The target is the zinc-dependent sulfurtransferase SufU from Bacillus subtilis.

Target sequence: MSFNANLDTLYRQVIMDHYKNPRNKGVLNDSIVVDMNNPTCGDRIRLTMKLDGDIVEDAKFEGEGCSISMASASMMTQAIKGKDIETALSMSKIFSDMMQGKEYDDSIDLGDIEALQGVSKFPARIKCATLSWKALEKGVAKEEGGN

Starting binder: SSEEIERLAELFIKRAKDIMSPGDLEFAREMVELAKNDKEAADFFYDFMSKFVKDDPELRRILDKIMKELQ

Structure prediction before any mutation:
């Protein structure tokens, strides 16, 4: 296996698939609703989530913006469905470390999200890739009784 | 690697501005700059920009010219 596998054709194809064929695009009724934007480039996302206890029962997104933010939202919603909130937030922390080029906990299966490692080559795009994860964190904070 | 690459990229962007988001326009510029010295970035640039070509033969022509200049 090549040391450059995370920058090879395989990772490129995964990113392309998610922005051509986004998973979980839509809006859930009677759900936790989070709107986030990146005013620098005009990206905006609406994340809607349903929780069953501490489990993310369902999650969908709508939005406009760059293909990186849309692909990241597709990967994020796919990864967190069925997971407990603690695991979903751990994934958000791991993704942040990945974008910064730090070592991260590989015991949690990130699925297709690992394909975004190459986004670190484009510092201005890191905020695009992170937008959906910030929406997740805000949504969880609203449900836990935070303001 | 040249002013011609940048000229062609801006021509593509101008023609595609109504179908590319502001973030995608910025990303396209960032990618083409990296692609001047990175083959994998050039391959990703081609796949990404092809998304916006669809049925416009002039966009296809411009993209093909950019890729030739990157080689």
């Amino acid at each position: 296996m090549s040391f450059n596998a995370n920058l090879d054709t395989l990772y490129r194809q995964v990113i392309m698939d998610h922005y051509k064929n986004p998973r979980n695009k839509g809006v859930l009724n009677d759900s936790i609703v989070v709107d986030m934007n990146n005013p620098t480039c005009g990206d905006r996302i609406r994340l809607t989530m349903k929780l069953d206890g501490d489990i993310v029962e369902d999650a969908k997104f709508e939005g406009e913006g760059c293909s990186i933010s849309m692909a990241s939202a597709s990967m994020m919603t796919q990864a967190i469905k069925g997971k407990d909130i603690e695991t979903a937030l751990s994934m958000s922390k791991i993704f942040s470390d990945m974008m910064q080029g730090k070592e991260y906990d590989d015991s949690i299966d990130l699925g297709d999200i690992e394909a975004l490692q190459g986004v670190s080559k484009f510092p201005a795009r890191i905020k695009c890739a992170t937008l959906s994860w910030k929406a997740l964190e805000k949504g969880v904070a609203k449900e836990e009784g935070g303001n | 690697s040249s002013e011609e690459i940048e000229r062609l990229a801006e021509l593509f962007i101008k023609r595609a501005k109504d179908i590319m988001s502001p973030g995608d326009l910025e990303f396209a510029r960032e990618m083409v700059e990296l692609a001047k010295n990175d083959k994998e970035a050039a391959d990703f640039f081609y796949d990404f920009m092809s998304k916006f070509v669809k049925d416009d033969p002039e966009l296809r022509r411009i993209l093909d010219k950019i890729m030739k200049e990157l080689q």

However plausible, all structures and binding effects described here are computed predictions, not measurements.

## Step 1: Positions 34, 44 and 51

The starting binder, our first reference, receives p.Leu34Phe, p.Phe44Asp and p.Lys51Tyr. Leu34 touches target Lys121 and Phe122, Phe44 lies against target Arg12, Ile15 and Met16, and Lys51 meets target Tyr19 and Ser67.

The modelled interface is about as good as before, so the reference stays. In a shifted pose, Phe34 touches target Phe3 and Phe122, Asp44 bonds with target Thr9 and Arg12, and Tyr51 meets target Met16. These gains may offset losses such as binder Asp38's salt bridge to target Lys121.

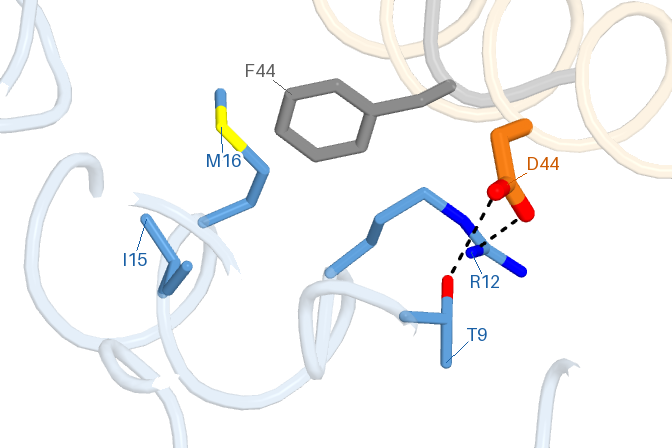
The p.Phe44Asp site, with the old side chain gray, the new one orange, and target Thr9, Arg12, Ile15 and Met16 blue. Each close-up shows one of several predicted models, with close polar atoms joined by dashes; some don't hold up in repeat predictions, and the text doesn't count them.

## Step 2: Positions 11, 34, 38 and 47

The mutations are p.Leu11Glu, p.Leu34Ala, p.Asp38Asn and p.Asp47Phe. Leu11 has no stable target contact, Leu34 touches target Lys121 and Phe122, and Asp38 and Asp47 form salt bridges with target Lys121 and Arg12, respectively.

The modelled interface deteriorates, and the set is dropped. No reliable pose emerges. Removing two charge pairs and two hydrophobic leucines could harm both docking and folding.

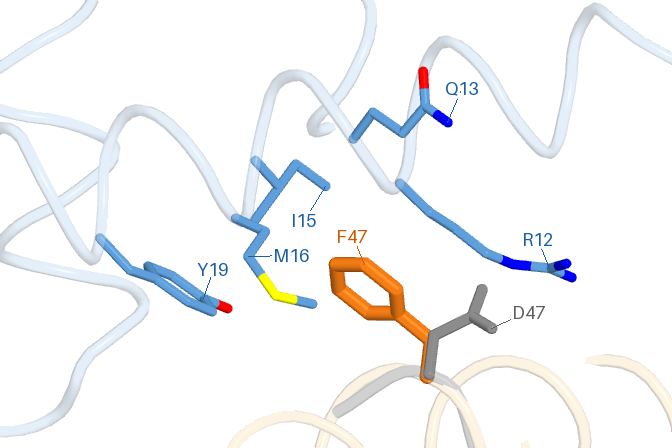
The p.Asp47Phe site near target Arg12 and Met16, with the old binder superposed on the new pose.

## Step 3: Positions 21, 44 and 48

Next come p.Ser21His, p.Phe44Tyr and p.Phe48Tyr. Ser21 hydrogen-bonds to the target's loop backbone at Gly65 and Cys66. In binder helix 3, Phe44 covers target Arg12, Ile15 and Met16, while Phe48 touches target Tyr19 and Ser67.

The modelled interface improves, making this the reference. The pose shifts: His21 stays against the loop, Tyr44 meets target Leu7 and Arg12, and Tyr48 takes over Phe44's former patch while hydrogen-bonding to target Ser67. A ring with a hydroxyl plausibly suits this nonpolar patch with its polar edge, though no single mutation can be credited.

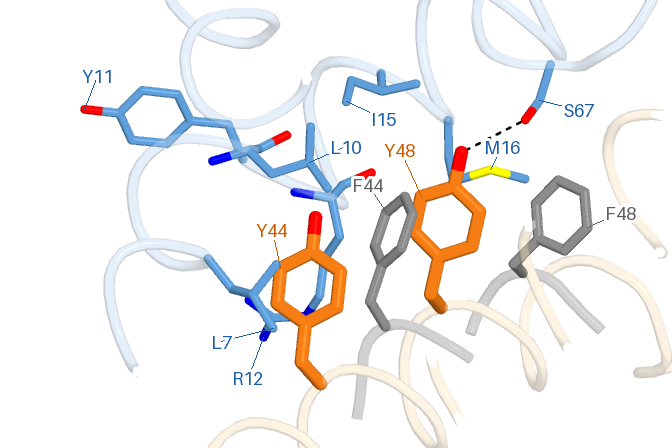
Mutations p.Phe48Tyr and p.Phe44Tyr beside target Leu7, Arg12, Ile15, Met16 and Ser67.

## Step 4: Positions 26, 47 and 51

This step combines p.Glu26Asp, p.Asp47Ser and p.Lys51Leu. Glu26 and Asp47 form salt bridges with target Arg125 and Arg12, respectively, and Lys51 rests on target Met16.

The modelled interface improves greatly, and all three enter the reference. Asp26 only grazes target Arg125, Ser47 hydrogen-bonds to target Arg12, and Leu51 nestles against target Arg12, Gln13 and Met16. Elsewhere, binder His21 bonds to target Glu64, and binder Asp38 regains a salt bridge to target Lys121. Leucine can cover methionine without burying a charge, which may help outweigh the two surrendered salt bridges.

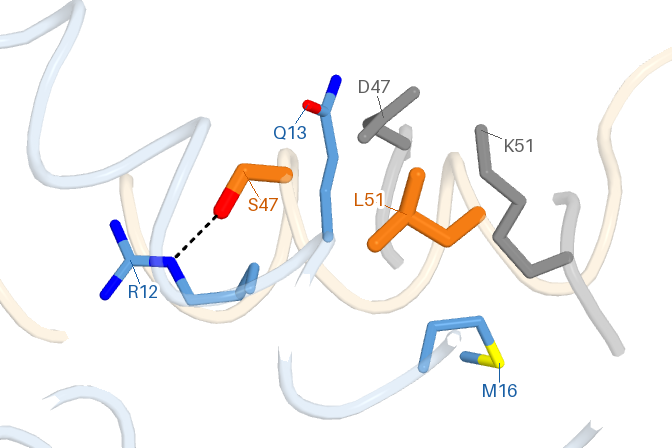
Mutations p.Lys51Leu and p.Asp47Ser with target Arg12, Gln13 and Met16.

## Step 5: Positions 27, 30 and 38

Consider p.Phe27Trp, p.Glu30Tyr and p.Asp38Tyr. Phe27 sits among target Ile68, Phe122 and Arg125, while Glu30 and Asp38 pair with target Arg125 and Lys121, respectively.

A sharp deterioration of the modelled interface rules the set out. The binder cannot be placed with confidence. Tyrosines cannot replace the acids' charges, and three larger side chains may crowd the site.

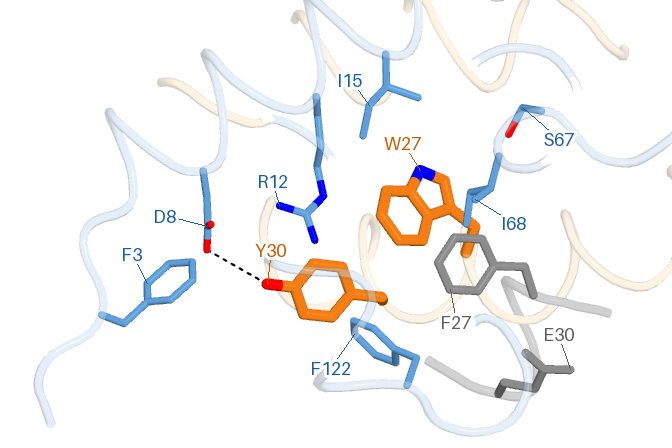
Mutations p.Phe27Trp and p.Glu30Tyr with target residues including Ile68 and Phe122.

## Step 6: Positions 44, 46 and 48

Three tyrosines change through p.Tyr44Phe, p.Tyr46His and p.Tyr48Phe. Tyr44 now touches target Arg12, Gly118 and Phe122, and Tyr46 has no lasting target partner. Tyr48 contacts target Arg12, Ile15, Met16 and Ile68 and bonds to target Ser67.

The modelled interface holds level, leaving the reference in place. Both phenylalanines preserve the packing, and Phe44 adds target Val119. The rings therefore seem to matter more than their hydroxyls.

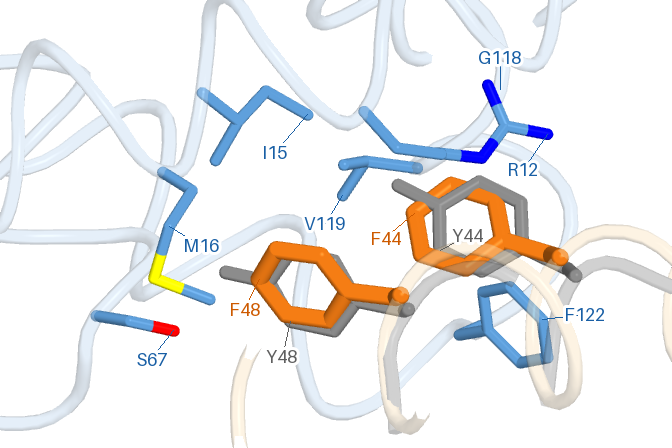
Mutations p.Tyr48Phe and p.Tyr44Phe with target Arg12, Ser67, Val119 and Phe122.

## Step 7: Positions 28, 34, 46 and 68

The reference receives p.Ala28Leu, p.Leu34Val, p.Tyr46His and p.Lys68Glu. Of the residues replaced, only Leu34 consistently touches the target, at Lys121 and Phe122.

Here the modelled interface deteriorates, and nothing is kept. Val34 retains only target Phe122. Binder Glu30 gains target Phe122 and Ala124, while binder Gly23 loses its backbone hydrogen bond to target Arg125. These exchanges do not clearly explain the decline, which might originate within the binder's fold.

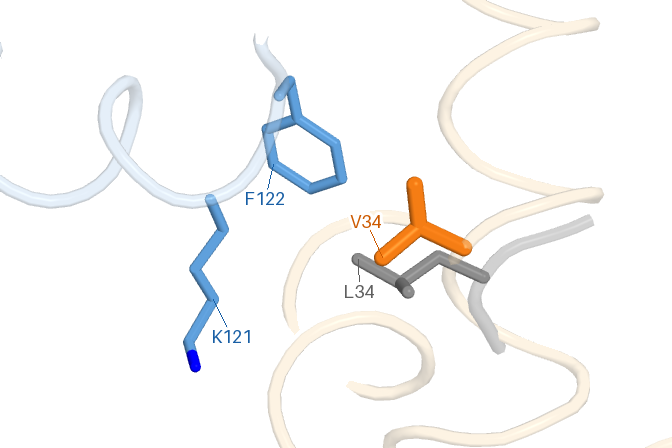
Mutation p.Leu34Val beside target Lys121 and Phe122.

## Step 8: Positions 30, 40, 41 and 51

Now take p.Glu30Asp, p.Glu40Gln, p.Ala41Trp and p.Leu51Trp. Glu30 pairs with target Arg125 and Glu40 with target Lys121. Ala41 touches target Phe122, and Leu51 covers target Arg12, Gln13 and Met16.

The modelled interface deteriorates severely, so the reference stands. Asp30 keeps its salt bridge, but neutral Gln40 cannot. Trp41 meets target Phe3, Lys121 and Phe122, and Trp51 lies on target Met16 and Lys20. The bulky rings may unseat the binder, since its His21 and Gly23 also lose hydrogen bonds.

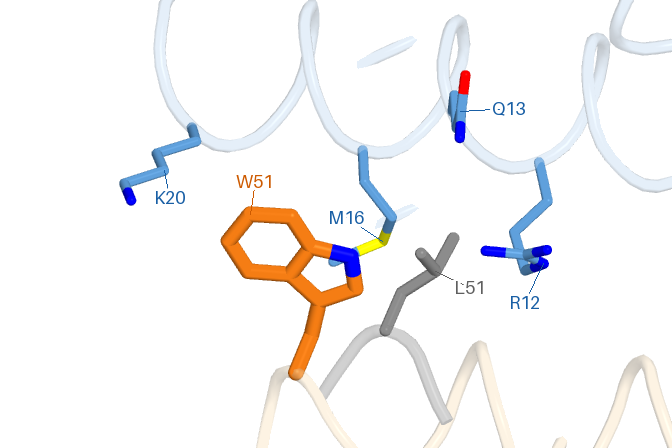
Mutation p.Leu51Trp with target Arg12, Gln13, Met16 and Lys20.

## Step 9: Positions 21, 24 and 52

This variant carries p.His21Ser, p.Asp24Tyr and p.Phe52Asn. His21 bonds to target Glu64, Asp24 to both the backbone and side chain of target Ser67, and Phe52 leans on target Met16 and Tyr19.

It is discarded because the modelled interface deteriorates greatly. The binder docks differently: Ser21 has no steady partner, Tyr24 brushes target Asp17, and Asn52 bonds to target Arg23, Gln78 and Asp112. Losing a polar anchor and a hydrophobic contact together probably undermines the previous pose.

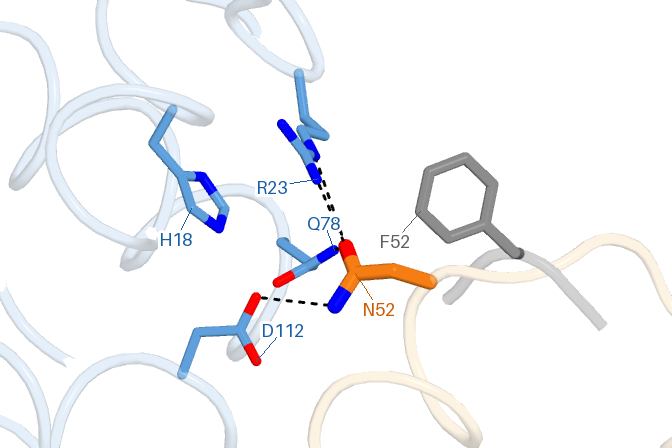
The p.Phe52Asn site near target Arg23, Gln78 and Asp112, with the old binder overlaid on the new pose.

## Step 10: Positions 23, 24 and 34

The mutations are p.Gly23Tyr, p.Asp24Met and p.Leu34Glu. Gly23's backbone bonds to target Arg125, Asp24 engages target Cys66 and Ser67, and Leu34 touches target Lys121 and Phe122.

The modelled interface deteriorates steeply, and none is retained. Without a dependable pose, the cause is uncertain. Methionine cannot reproduce aspartate's hydrogen bonds, and tyrosine may not fit where glycine allows a close approach.

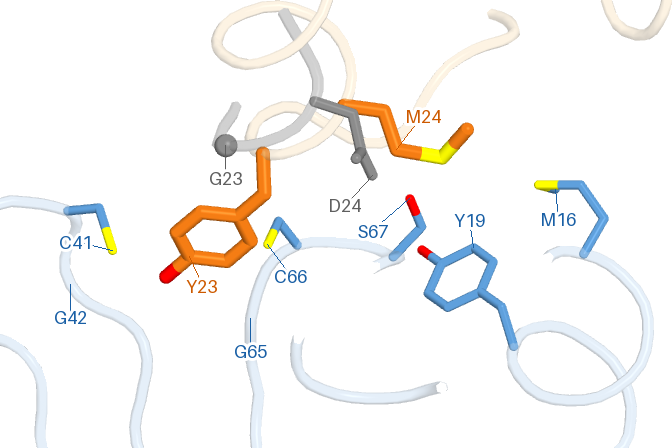
Mutations p.Asp24Met and p.Gly23Tyr with target Gly65, Cys66 and Ser67.

## Step 11: Positions 34, 44 and 48

Next are p.Leu34Ile, p.Tyr44Trp and p.Tyr48Phe. Leu34 and Tyr44 share target Phe122, while Tyr48 spans target Arg12, Ile15, Met16, Ser67 and Ile68.

The modelled interface neither improves nor deteriorates appreciably, and the reference remains. Trp44 adds target Ile15 and Val119, but Ile34 loses target Lys121 and Phe48 lacks the bond to target Ser67. There appears to be room for a larger ring at position 44, without net benefit in this combination.

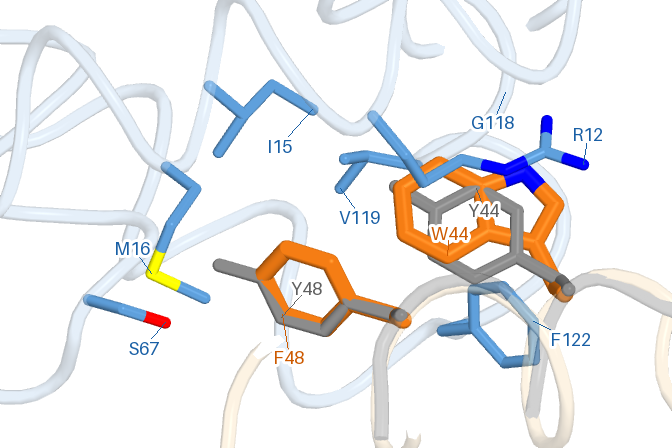
Mutations p.Tyr48Phe and p.Tyr44Trp with target Ile15, Ser67, Val119 and Phe122.

## Step 12: The same positions, with valine

A related set comprises p.Leu34Val, p.Tyr44Trp and p.Tyr48Phe. In the reference, Leu34 touches target Lys121 and Phe122, and both tyrosines touch target Arg12.

Again the modelled interface is essentially level, and the set is not adopted. Val34 holds target Phe122, and Trp44 makes the same contacts as in step 11. The two variants differ only at position 34, suggesting that valine and isoleucine serve about equally there.

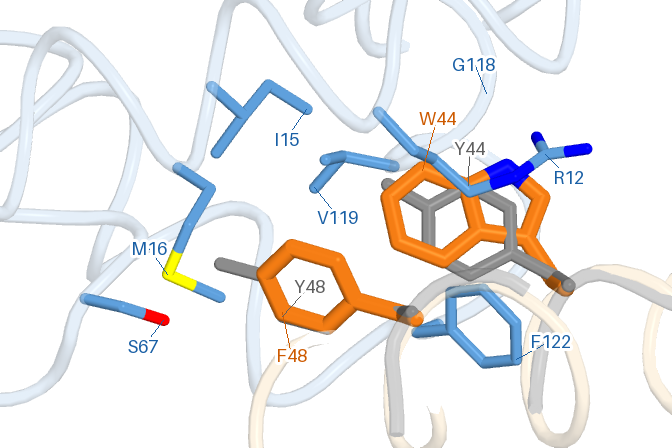
Mutations p.Tyr44Trp and p.Tyr48Phe beside target Arg12, Met16, Gly118 and Phe122.

## Step 13: Positions 31, 47 and 48

Consider p.Met31Trp, p.Ser47Trp and p.Tyr48Asp. Met31 touches target Phe122, Ser47 bonds to target Arg12, and Tyr48 covers the patch around target Ile15, Met16 and Ile68.

The result is a large deterioration of the modelled interface, so the reference is unchanged. No trustworthy pose is found. Burying a carboxylate on a nonpolar patch is likely costly, and either tryptophan could clash.

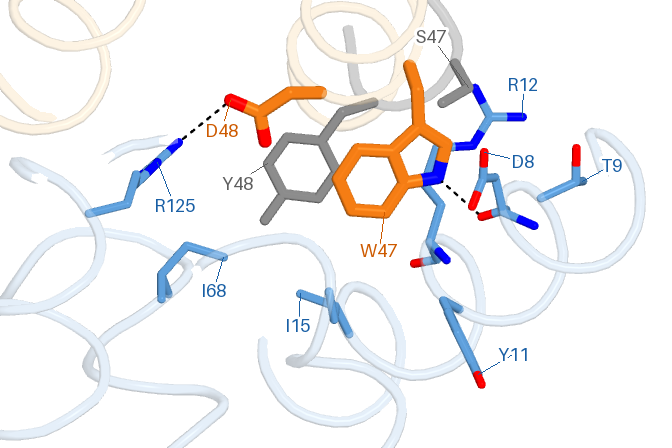
Mutations p.Ser47Trp and p.Tyr48Asp with target Arg12, Ile15 and Ile68.

## Step 14: Positions 27, 35 and 48

This step applies p.Phe27Gly, p.Ala35Gly and p.Tyr48Met. Phe27 contacts target Ile68, Phe122 and Arg125, Ala35 has no regular target contact, and Tyr48 occupies the patch around target Ile15.

Overall the modelled interface fares about the same, and the reference is kept. Gly27 scarcely reaches target Arg125, and Met48 touches only target Arg12. Binder Asp26 gains a salt bridge and a backbone hydrogen bond to target Arg125. That may compensate, but the contacts do not fully explain how two rings can be spared.

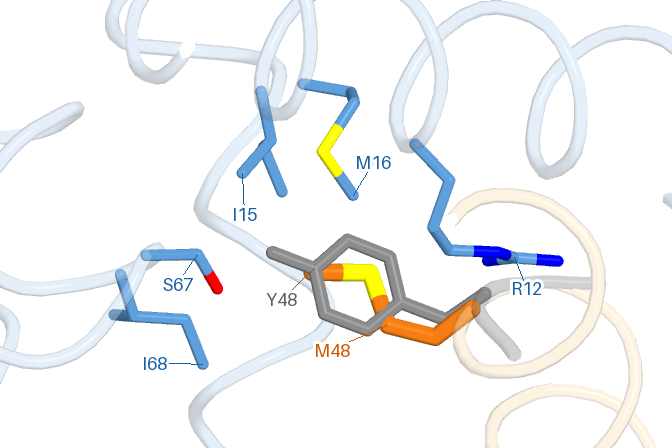
Mutation p.Tyr48Met with target Arg12, Ile15, Met16, Ser67 and Ile68.

## Step 15: Positions 13, 34, 35 and 60

The reference receives p.Ile13Val, p.Leu34Val, p.Ala35Gly and p.Arg60Met. Only Leu34 has persistent target contacts, with Lys121 and Phe122.

The modelled interface improves slightly, and this becomes the reference. Val34 keeps target Phe122, while binder Glu30 adds packing against target Phe122 and Ala124 and a hydrogen bond to the latter's backbone. The same contacts appear in steps 7 and 12 without improvement, so they do not by themselves explain the gain.

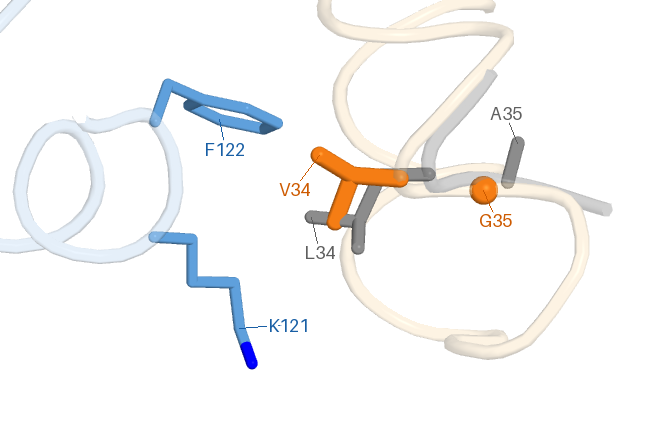
Mutations p.Leu34Val and p.Ala35Gly near target Lys121 and Phe122.

## Step 16: Positions 21, 23, 27 and 31

Now take p.His21Met, p.Gly23Leu, p.Phe27Glu and p.Met31Leu. His21 bonds to target Glu64, Gly23 skims target Cys66 and Arg125, and Phe27 and Met31 both lie against target Phe122.

The modelled interface deteriorates drastically, and the set is dropped. The binder's placement is uncertain. Since glycine is tolerated at position 27 in step 14, ring loss alone seems an insufficient reason. A buried charge, crowding at position 23 or the missing histidine bond could contribute.

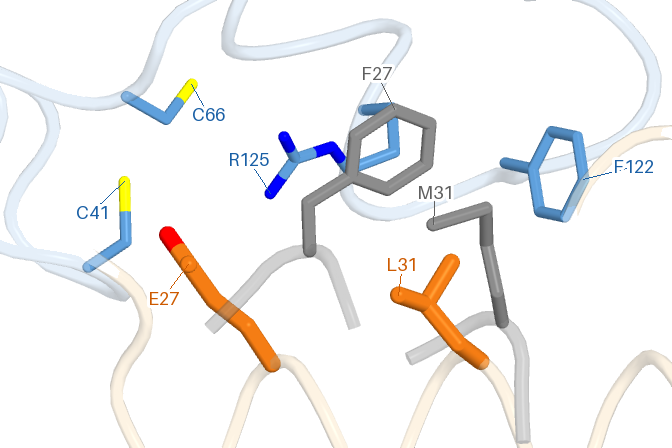
Mutations p.Phe27Glu and p.Met31Leu near target Phe122 and Arg125, with the old binder superposed on the new pose.

## Step 17: Positions 24, 30, 31 and 34

Binder helix 2 receives p.Asp24His, p.Glu30His, p.Met31His and p.Val34Trp. Asp24 bonds to target Ser67, Glu30 bonds to target Ala124 and Arg125, and Met31 and Val34 rest on target Phe122.

With a severe deterioration of the modelled interface, the reference stays. No convincing pose forms, plausibly because two acidic anchors vanish while the packing around target Phe122 is disturbed.

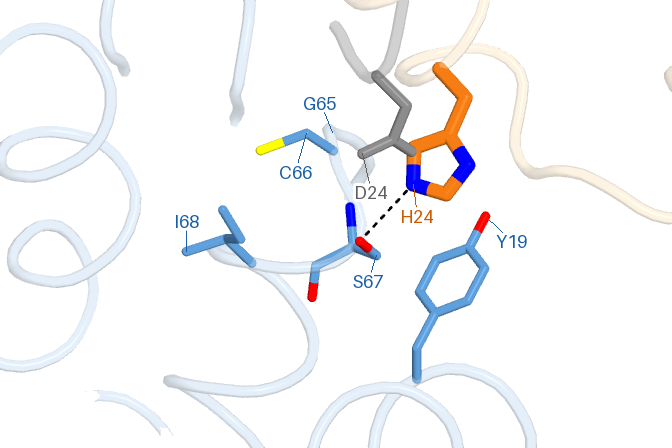
Mutation p.Asp24His with target Gly65, Cys66, Ser67 and Ile68.

## The resulting design

The best design combines the mutations of steps 3, 4 and 15. Its interface is confidently modelled and predicted to be far better than that of the starting binder.

Final sequence: SSEEIERLAELFVKRAKDIMHPGDLDFAREMVEVGKNDKEAADYFYSYMSLFVKDDPELMRILDKIMKELQ

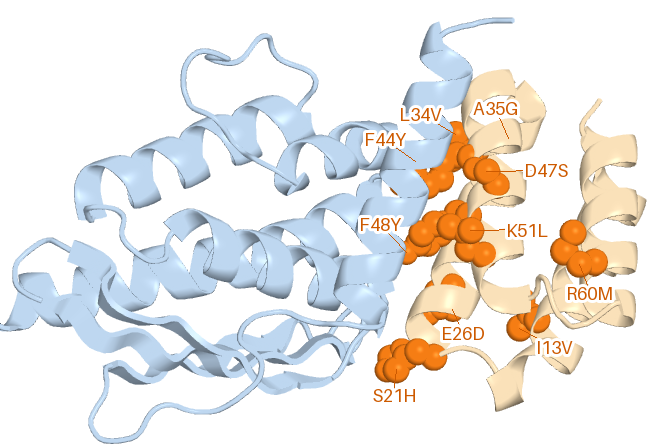
The final complex, with the target pale blue, the binder pale orange and side chains that differ from the start as orange spheres.

The predictions favor a hydrophobic center with polar anchors around it. Binder Tyr48, Leu51 and Phe52 cover the target helix around Met16, while binder Phe27, Met31, Val34, Ala41 and Tyr44 surround target Phe122. Position 44 accepts phenylalanine, tyrosine or tryptophan, and position 34 accepts leucine, isoleucine or valine. Position 48 suits an aromatic residue or methionine, and the ring at 27 is dispensable in at least one combination.

At the rim, the favored design places His21 against target Glu64, Asp24 against target Ser67 and a small, polar Ser47 against target Arg12, with glycine at position 23. Acids meet the target's basic residues: binder Glu30 pairs with target Arg125, and binder Asp38 and Glu40 with target Lys121.

The predictions disfavor combinations that replace Asp24 or Asp38, put acids at binder positions 27 or 48, enlarge Gly23, or crowd tryptophan into positions 31, 41, 47 or 51. Because these mutations always arrive in groups, each preference remains an inference.